# Variants of a minibinder against a KTSC domain-containing protein

The starting design was a 79-residue minibinder with two main helices, and it had no reliably predicted position on its target, a KTSC domain-containing protein from Pseudomonadota. All structures and binding outcomes described here were computed, and none was measured in an assay.

Target sequence: MPIIPMIEVESSQIHSIGHDPNSNTLAIRFYRGFGSKKQPGATYHYEHFNADDYEAFRNAESKGKHFGAQIKPFASKHPYTRVAD

Starting binder sequence: GITLDQLLDFYDDFMDRDMEFHRIMEKLYREGKKAGLLKNLSEDKFTKIMAKYQKKFDKIRKAIEKQLAKMMKEEAARQ

Folding the sequences together gives this model.
């Protein structure tokens, strides 16, 4: 998998997101820790995540709520792997 | 009582377990469907069940975050 360019976002849970339109792969890097101890953590790659899916996610008012409602519950639709911290 | 560092470790572990729980449940669902064992459990119904669990996890997460915020404020006040 080529490296997916990441963009930092404003979220309490999500540090950065990216998309590879050639493989339809969503990358999400979550935070670890909390408050002043918060730091970038593990990255997850979600498959079958097309450009329309990414546009909806990227434009979501809350990326954390969008993830929990539209991506996380649908692991059969978007199989995923955890990339090391 | 619990220290700030212990609660931070618990929080990170809780978040890891939350993610792992969803992965394991999806894997078991797909394996069960492939084996013909879950004929009465449609993907839509499975998704709704998982959404209910997500709400419960979110409640626990928010409770932990509230305690973390309190303890971190107390820590900052001591410095």
């Amino acid at each position: 998998m080529p490296i997916i360019p990441m963009i930092e976002v404003e979220s309490s849970q999500i540090h950065s997101i990216g998309h590879d339109p050639n493989s339809n792969t969503l990358a999400i890097r979550f935070y670890r820790g909390f408050g002043s101890k918060k730091q970038p953590g593990a990255t997850y790659h979600y498959e079958h995540f097309n450009a329309d899916d990414y546009e909806a996610f990227r434009n979501a008012e809350s990326k954390g709520k969008h993830f929990g409602a539209q991506i996380k519950p649908f692991a059969s639709k978007h199989p995923y792997t955890r990339v090391a911290d | 009582g619990i220290t700030l560092d212990q609660l931070l470790d618990f929080y990170d572990d809780f978040m890891d377990r939350d993610m792992e729980f969803h992965r394991i449940m999806e894997k078991l669902y797909r394996e069960g469907k492939k084996a013909g064992l879950l004929k009465n459990l449609s993907e839509d119904k499975f998704t709704k069940i998982m959404a209910k669990y997500q709400k419960k996890f979110d409640k626990i997460r928010k409770a932990i975050e509230k305690q973390l915020a309190k303890m971190m404020k107390e820590e900052a006040a001591r410095q």

Each variant carried one mutation in the binder and was compared with its parent, the best design up to that point.

1. L8->Y replaced a leucine in the binder's first helix, whose contacts were unknown because the parent's placement was uncertain. The variant scored below the parent. It found no definite position either, so no contact could explain why the larger, aromatic side chain did worse. L8 was retained.

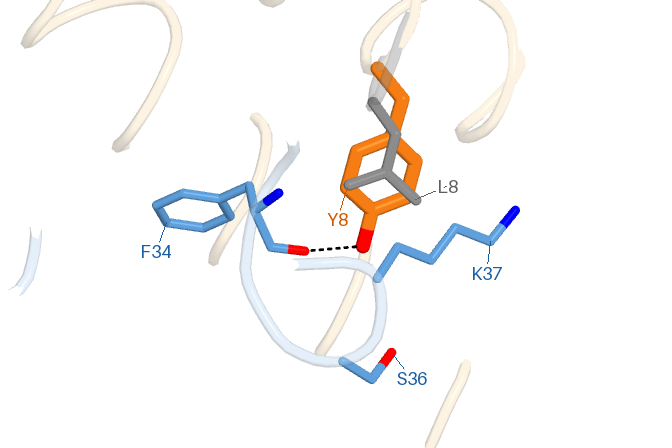
Binder mutation L8->Y near target F34, S36 and K37, with the old side chain in gray, the new one in orange and target residues in blue. Here and below, any dashes link polar atoms that lie close in one sampled model; only those that persist from model to model count as bonds in the text.

2. M72->H exchanged a second-helix methionine, also without assignable partners, for histidine. The mutation was predicted to weaken binding and was dropped. The arrangement of the two chains remained unclear, though a short, polar ring may have been a poor substitute for a flexible, nonpolar chain.

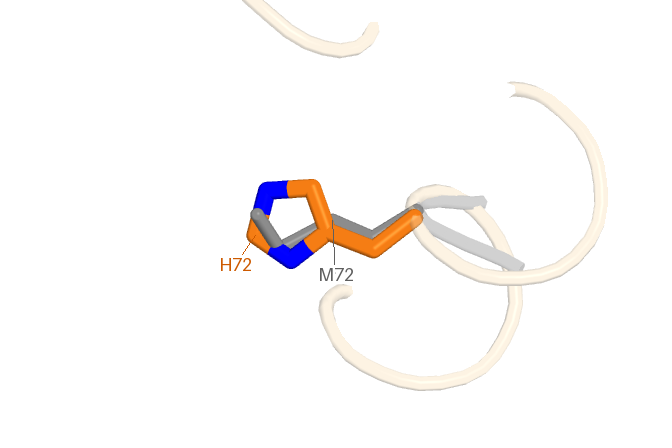
Binder mutation M72->H, with the old binder laid onto the new pose and no target residue close enough to be drawn.

3. Y11->I put isoleucine in place of a first-helix tyrosine whose target neighbors were undetermined. This was computed to be unfavorable, and Y11 stayed. The variant offered no dependable contacts to interpret. Either the loss of the aromatic ring or the introduction of a beta-branched residue into a helix could have contributed.

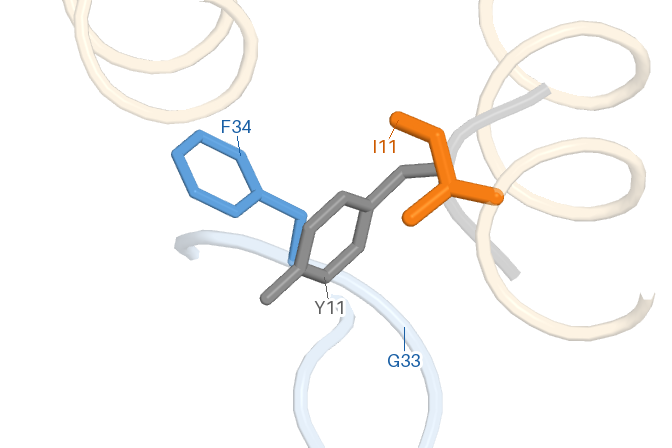
Binder mutation Y11->I beside target G33 and F34.

4. M15->Q swapped a first-helix methionine, with no established contacts, for a polar residue of similar length. Predicted binding was essentially unchanged, and the binder's position was still unresolved. In this background, the comparison showed no clear preference between the two side chains, and the parent kept M15.

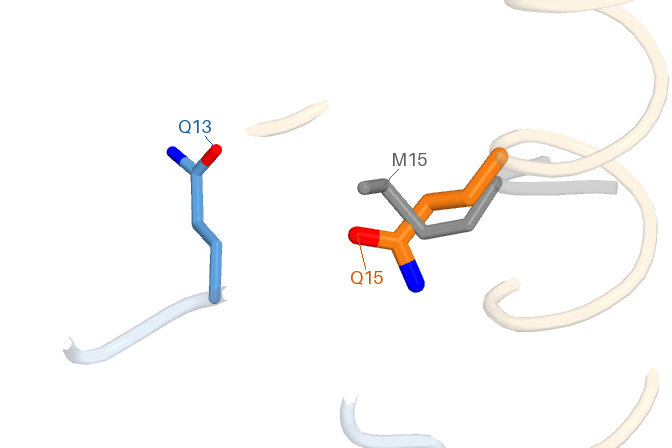
Binder mutation M15->Q with target Q13.

5. L68->Q introduced an amide in the second helix, replacing a leucine whose partners could not be identified. The variant scored below the parent and again lacked a trustworthy placement. Lost hydrophobic surface was a possible cause, though no contacts confirmed it. The starting design remained the parent.

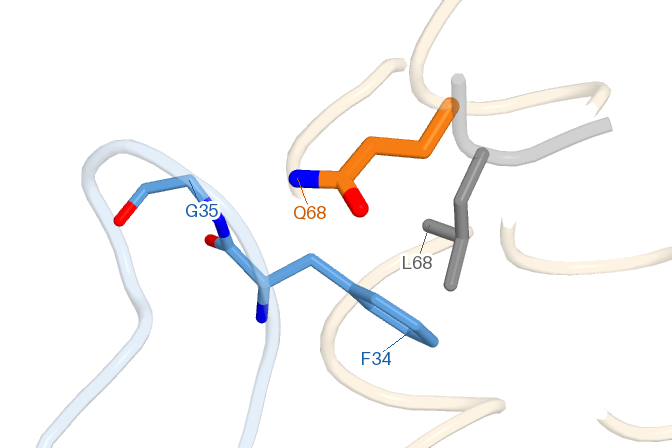
Binder mutation L68->Q near target F34 and G35.

6. E26->P replaced a first-helix glutamate that had no defined contacts. The modelled interface improved, and the mutation was carried forward. The binder now took a well-defined position, with P26 resting against A75 in a target helix. A compact, uncharged residue probably suited this small nonpolar partner better than a long acidic one. Proline can also bend a helix, so a change in backbone shape may have played a part.

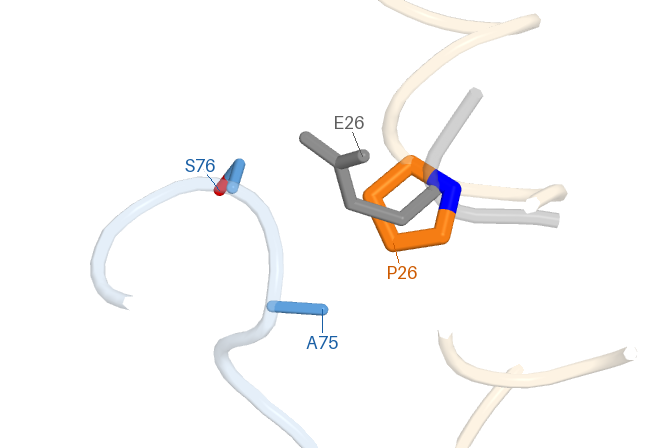
Binder mutation E26->P beside target A75 and S76.

7. M19->L altered a first-helix methionine that lay against target F30, Y44, F67 and Y80 and made a backbone hydrogen bond to Y80. The mutation was predicted to destabilize the complex severely, and M19 was kept. With leucine, the binder could no longer be placed reliably. Methionine's unbranched chain and polarizable sulfur suit aromatic surroundings, and the result suggested that this cluster required a particular shape as well as hydrophobicity.

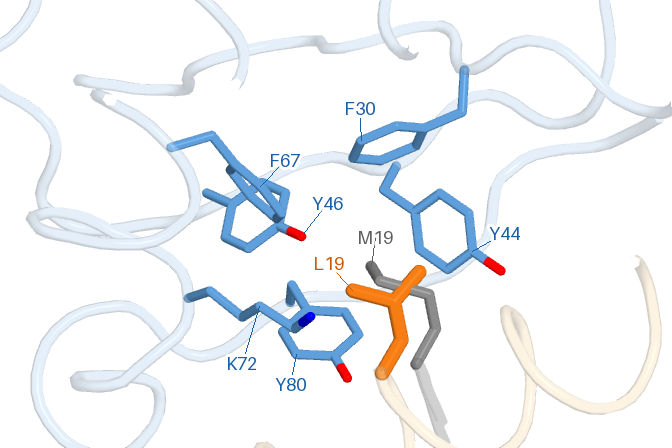
Binder mutation M19->L among target F30, Y44, Y46, F67, K72 and Y80.

8. R23->Y changed the arginine one helical turn from binder M19, which leaned on target Y80 and formed a backbone hydrogen bond to it. The modelled interface deteriorated sharply. No clear docking position survived, perhaps because a rigid ring could not lie along Y80 as the flexible arginine chain had. R23 remained in the parent.

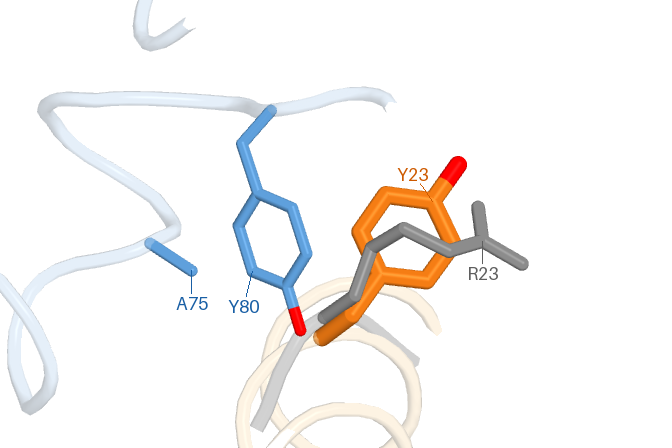
Binder mutation R23->Y with target A75 and Y80.

9. F57->D placed aspartate at a second-helix position where phenylalanine only grazed target K72. The change was computed to be unfavorable and was not kept. D57 made no persistent target contact, despite the nearby lysine's opposite charge. So faint an original contact explained little, and the ring may have mattered more for the binder's own packing.

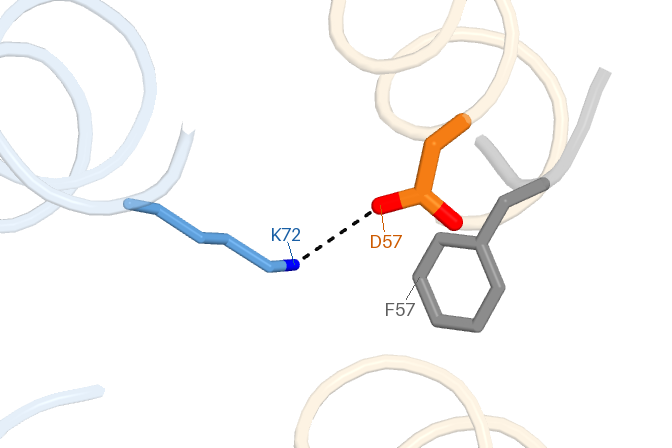
Binder mutation F57->D near target K72.

10. L68->I substituted an isomer for the leucine that, in this parent, rested on the target loop residue F34. The variant scored far below the parent, and its position on the target became uncertain. Isoleucine is similarly hydrophobic but branches nearer the backbone and is less favorable in helices. Together with the glutamine variant, this suggested that both the shape and the nonpolar character of L68 mattered, and it was retained.

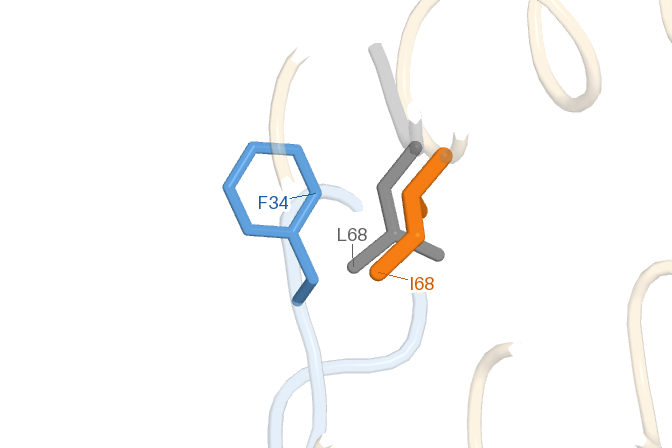
Binder mutation L68->I beside target F34.

11. F57->V put a small hydrophobic residue in place of the phenylalanine at the edge of target K72. Binding was predicted to weaken, so F57 stayed. V57 had no lasting contact with the target, and a new salt bridge between binder D16 and target R82 did not make up the difference. Since both an acidic and a nonpolar replacement fell short, the bulk of the ring plausibly supported the binder's helices.

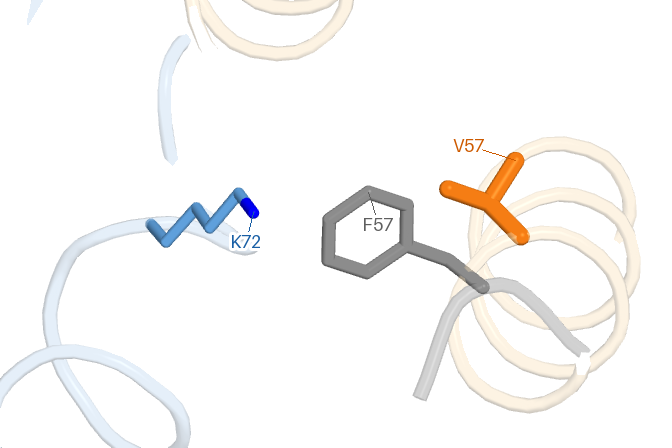
Binder mutation F57->V near target K72.

12. M72->E introduced a charge where methionine lay along the target loop formed by F34, G35, S36 and K37. The modelled interface deteriorated, and the parent was unchanged. E72 touched G35 and hydrogen-bonded to both the backbone and side chain of S36, but lost the packing with F34 and K37. Elsewhere, binder D5 gained a salt bridge to target K37, and binder L8 met target F34. The methionine's broad nonpolar contact seemed to be worth more than these additions, in keeping with the histidine result.

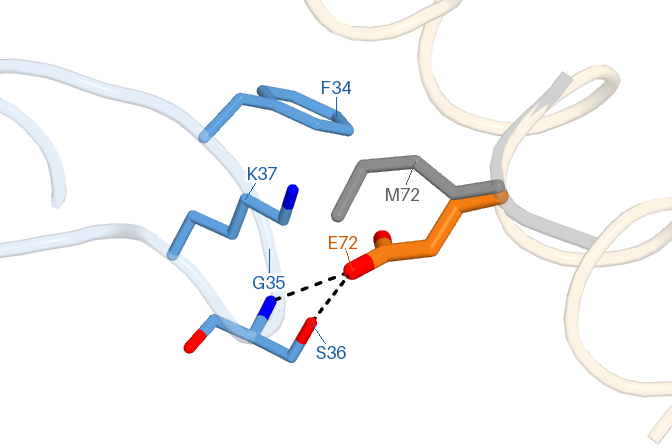
Binder mutation M72->E along target F34, G35, S36 and K37.

13. Q54->V replaced a second-helix glutamine that made only glancing contact with target K72. The mutation was predicted to strengthen binding greatly, and this variant became the parent. V54 nestled against target G68, K72 and P73, while binder T47 gained contact with target F74. Glycine, a proline ring and the hydrocarbon stem of lysine can form a shallow nonpolar patch. A compact valine probably fitted it better than glutamine and let the neighboring stretch of helix settle onto the target.

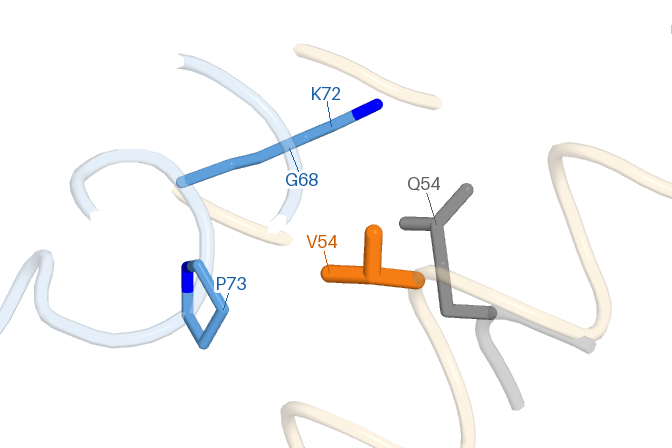
Binder mutation Q54->V with target G68, K72 and P73.

14. R23->E reversed the charge of the arginine that packed against target Y80 and made a backbone hydrogen bond to it. The variant scored below the parent and was set aside. E23 preserved both interactions, and binder D16 gained a salt bridge to target R32, so the contacts did not account for the decline. Taken with the tyrosine variant, it hinted at a preference for arginine's length or positive charge.

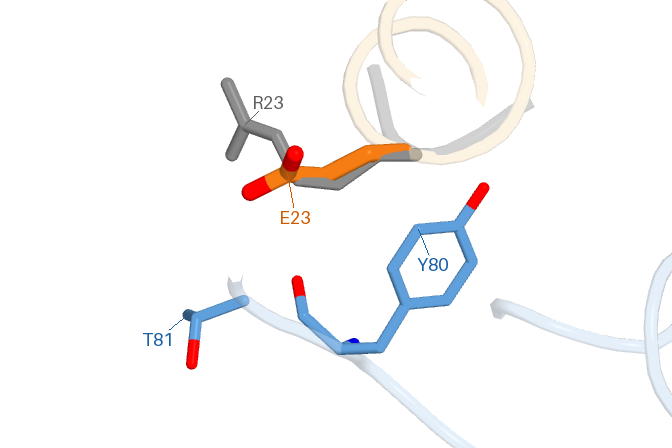
Binder mutation R23->E beside target Y80 and T81.

15. R61->G removed a second-helix side chain that just brushed target Q13. This was computed to be strongly unfavorable, and R61 was kept. G61 held no consistent contact with the target, but the loss of a marginal interaction hardly explained so large an effect. More likely, glycine's flexibility loosened the helix between binder V54 and L68, which engaged separate parts of the target.

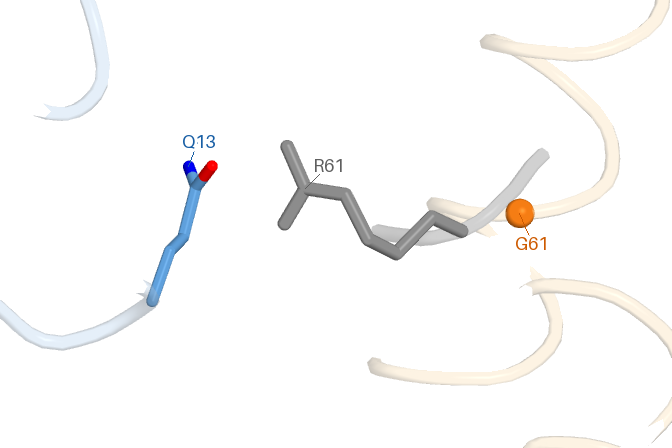
Binder mutation R61->G near target Q13.

16. M19->Y brought an aromatic ring to the position where methionine contacted target F30, Y44, F67 and Y80, with a backbone hydrogen bond to the last. Predicted binding weakened drastically, and the variant was discarded. As with leucine, the binder lost its defined placement. Tyrosine was probably too bulky and rigid for a space that accommodated a slender, adaptable chain, even though the surrounding residues were themselves aromatic.

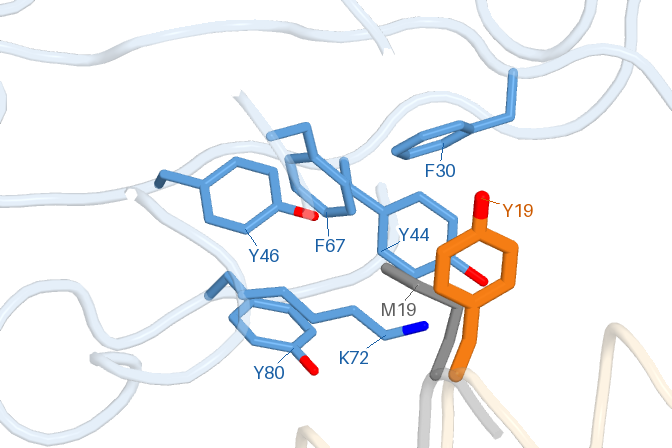
Binder mutation M19->Y among target F30, Y44, Y46, F67, K72 and Y80.

17. P26->G took away the proline ring that sat against target A75 and S76. The mutation was predicted to stabilize the complex and was adopted. G26 touched those residues only lightly, but binder Y29 and R30 now packed against target S76, and R30 hydrogen-bonded to the backbone of target A75. The progression from glutamate to proline to glycine suggested that less bulk here let the next helical turn approach the target. Relief of proline's backbone constraint may also have helped.

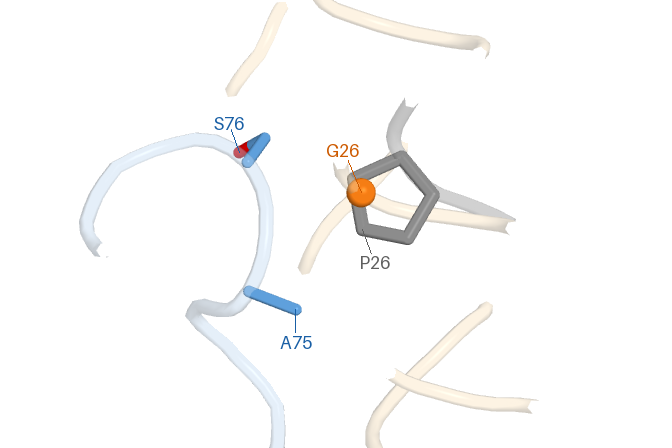
Binder mutation P26->G beside target A75 and S76.

18. R30->I replaced the first-helix arginine that contacted target S76 and P79 and hydrogen-bonded to the backbone of target A75. The variant scored about level with the parent, which stayed in place. I30 kept the packing against S76 and P79 without the hydrogen bond, and binder E43 lost its packing against target S76. Covering this surface apparently mattered more than making that particular polar bond.

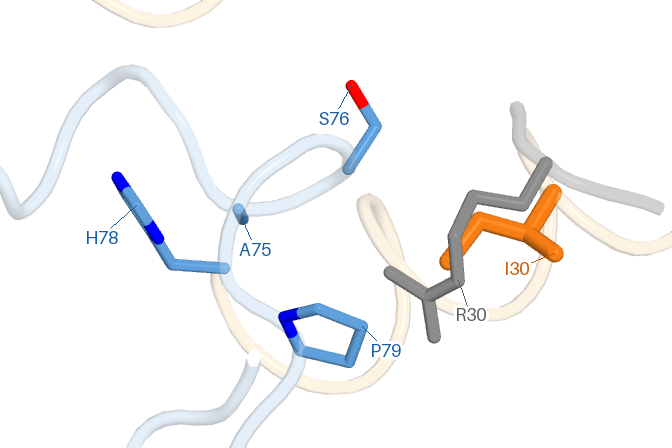
Binder mutation R30->I with target A75, S76, H78 and P79.

The best design overall was variant 17, which differed from the start by Q54->V and E26->G, the latter reached through proline. It scored far above the starting design and had a confidently predicted interface.

Final binder sequence: GITLDQLLDFYDDFMDRDMEFHRIMGKLYREGKKAGLLKNLSEDKFTKIMAKYVKKFDKIRKAIEKQLAKMMKEEAARQ

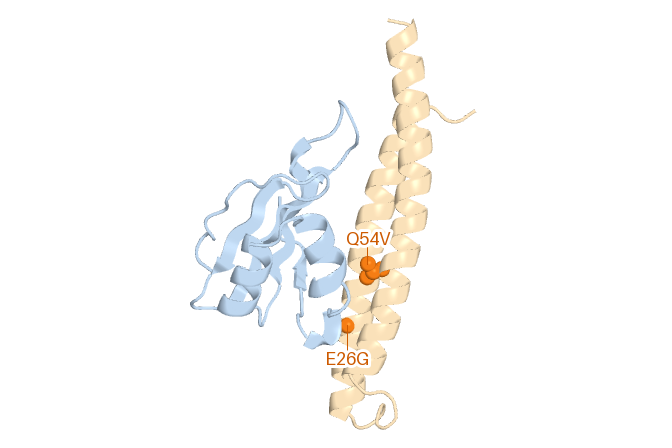
The whole final complex, with the target in pale blue, the binder in pale orange and the side chains that differ from the start as orange spheres.

On the binder's first helix, the predictions favored a flexible methionine at position 19 against target F30, Y44, F67 and Y80, supported by arginine at 23 beside Y80. They favored minimal bulk at 26, opposite target A75 and S76, while 30 accepted either arginine or isoleucine. The final model also paired binder D12 with target R32 and binder D18 with target K72, although no variant tested those salt bridges.

On the second helix, the predictions favored a compact hydrophobic residue at 54 against target G68, K72 and P73, with binder T47, M50 and A51 also gathered around P73. At the target loop containing F34, they preferred leucine at binder position 68 and methionine at 72. Binder L8 and Y11 met the same loop in the final model, though their replacements were tried only while the placement was uncertain.

The changes to avoid, by these predictions, were branched or aromatic residues at binder position 19, tyrosine or glutamate at 23, polar replacements at 68 and 72, and beta branching at 68. Extra salt bridges or hydrogen bonds did not by themselves mark a better design. The predictions also favored keeping the large side chains of binder F57 and R61, even though neither made much contact with the target.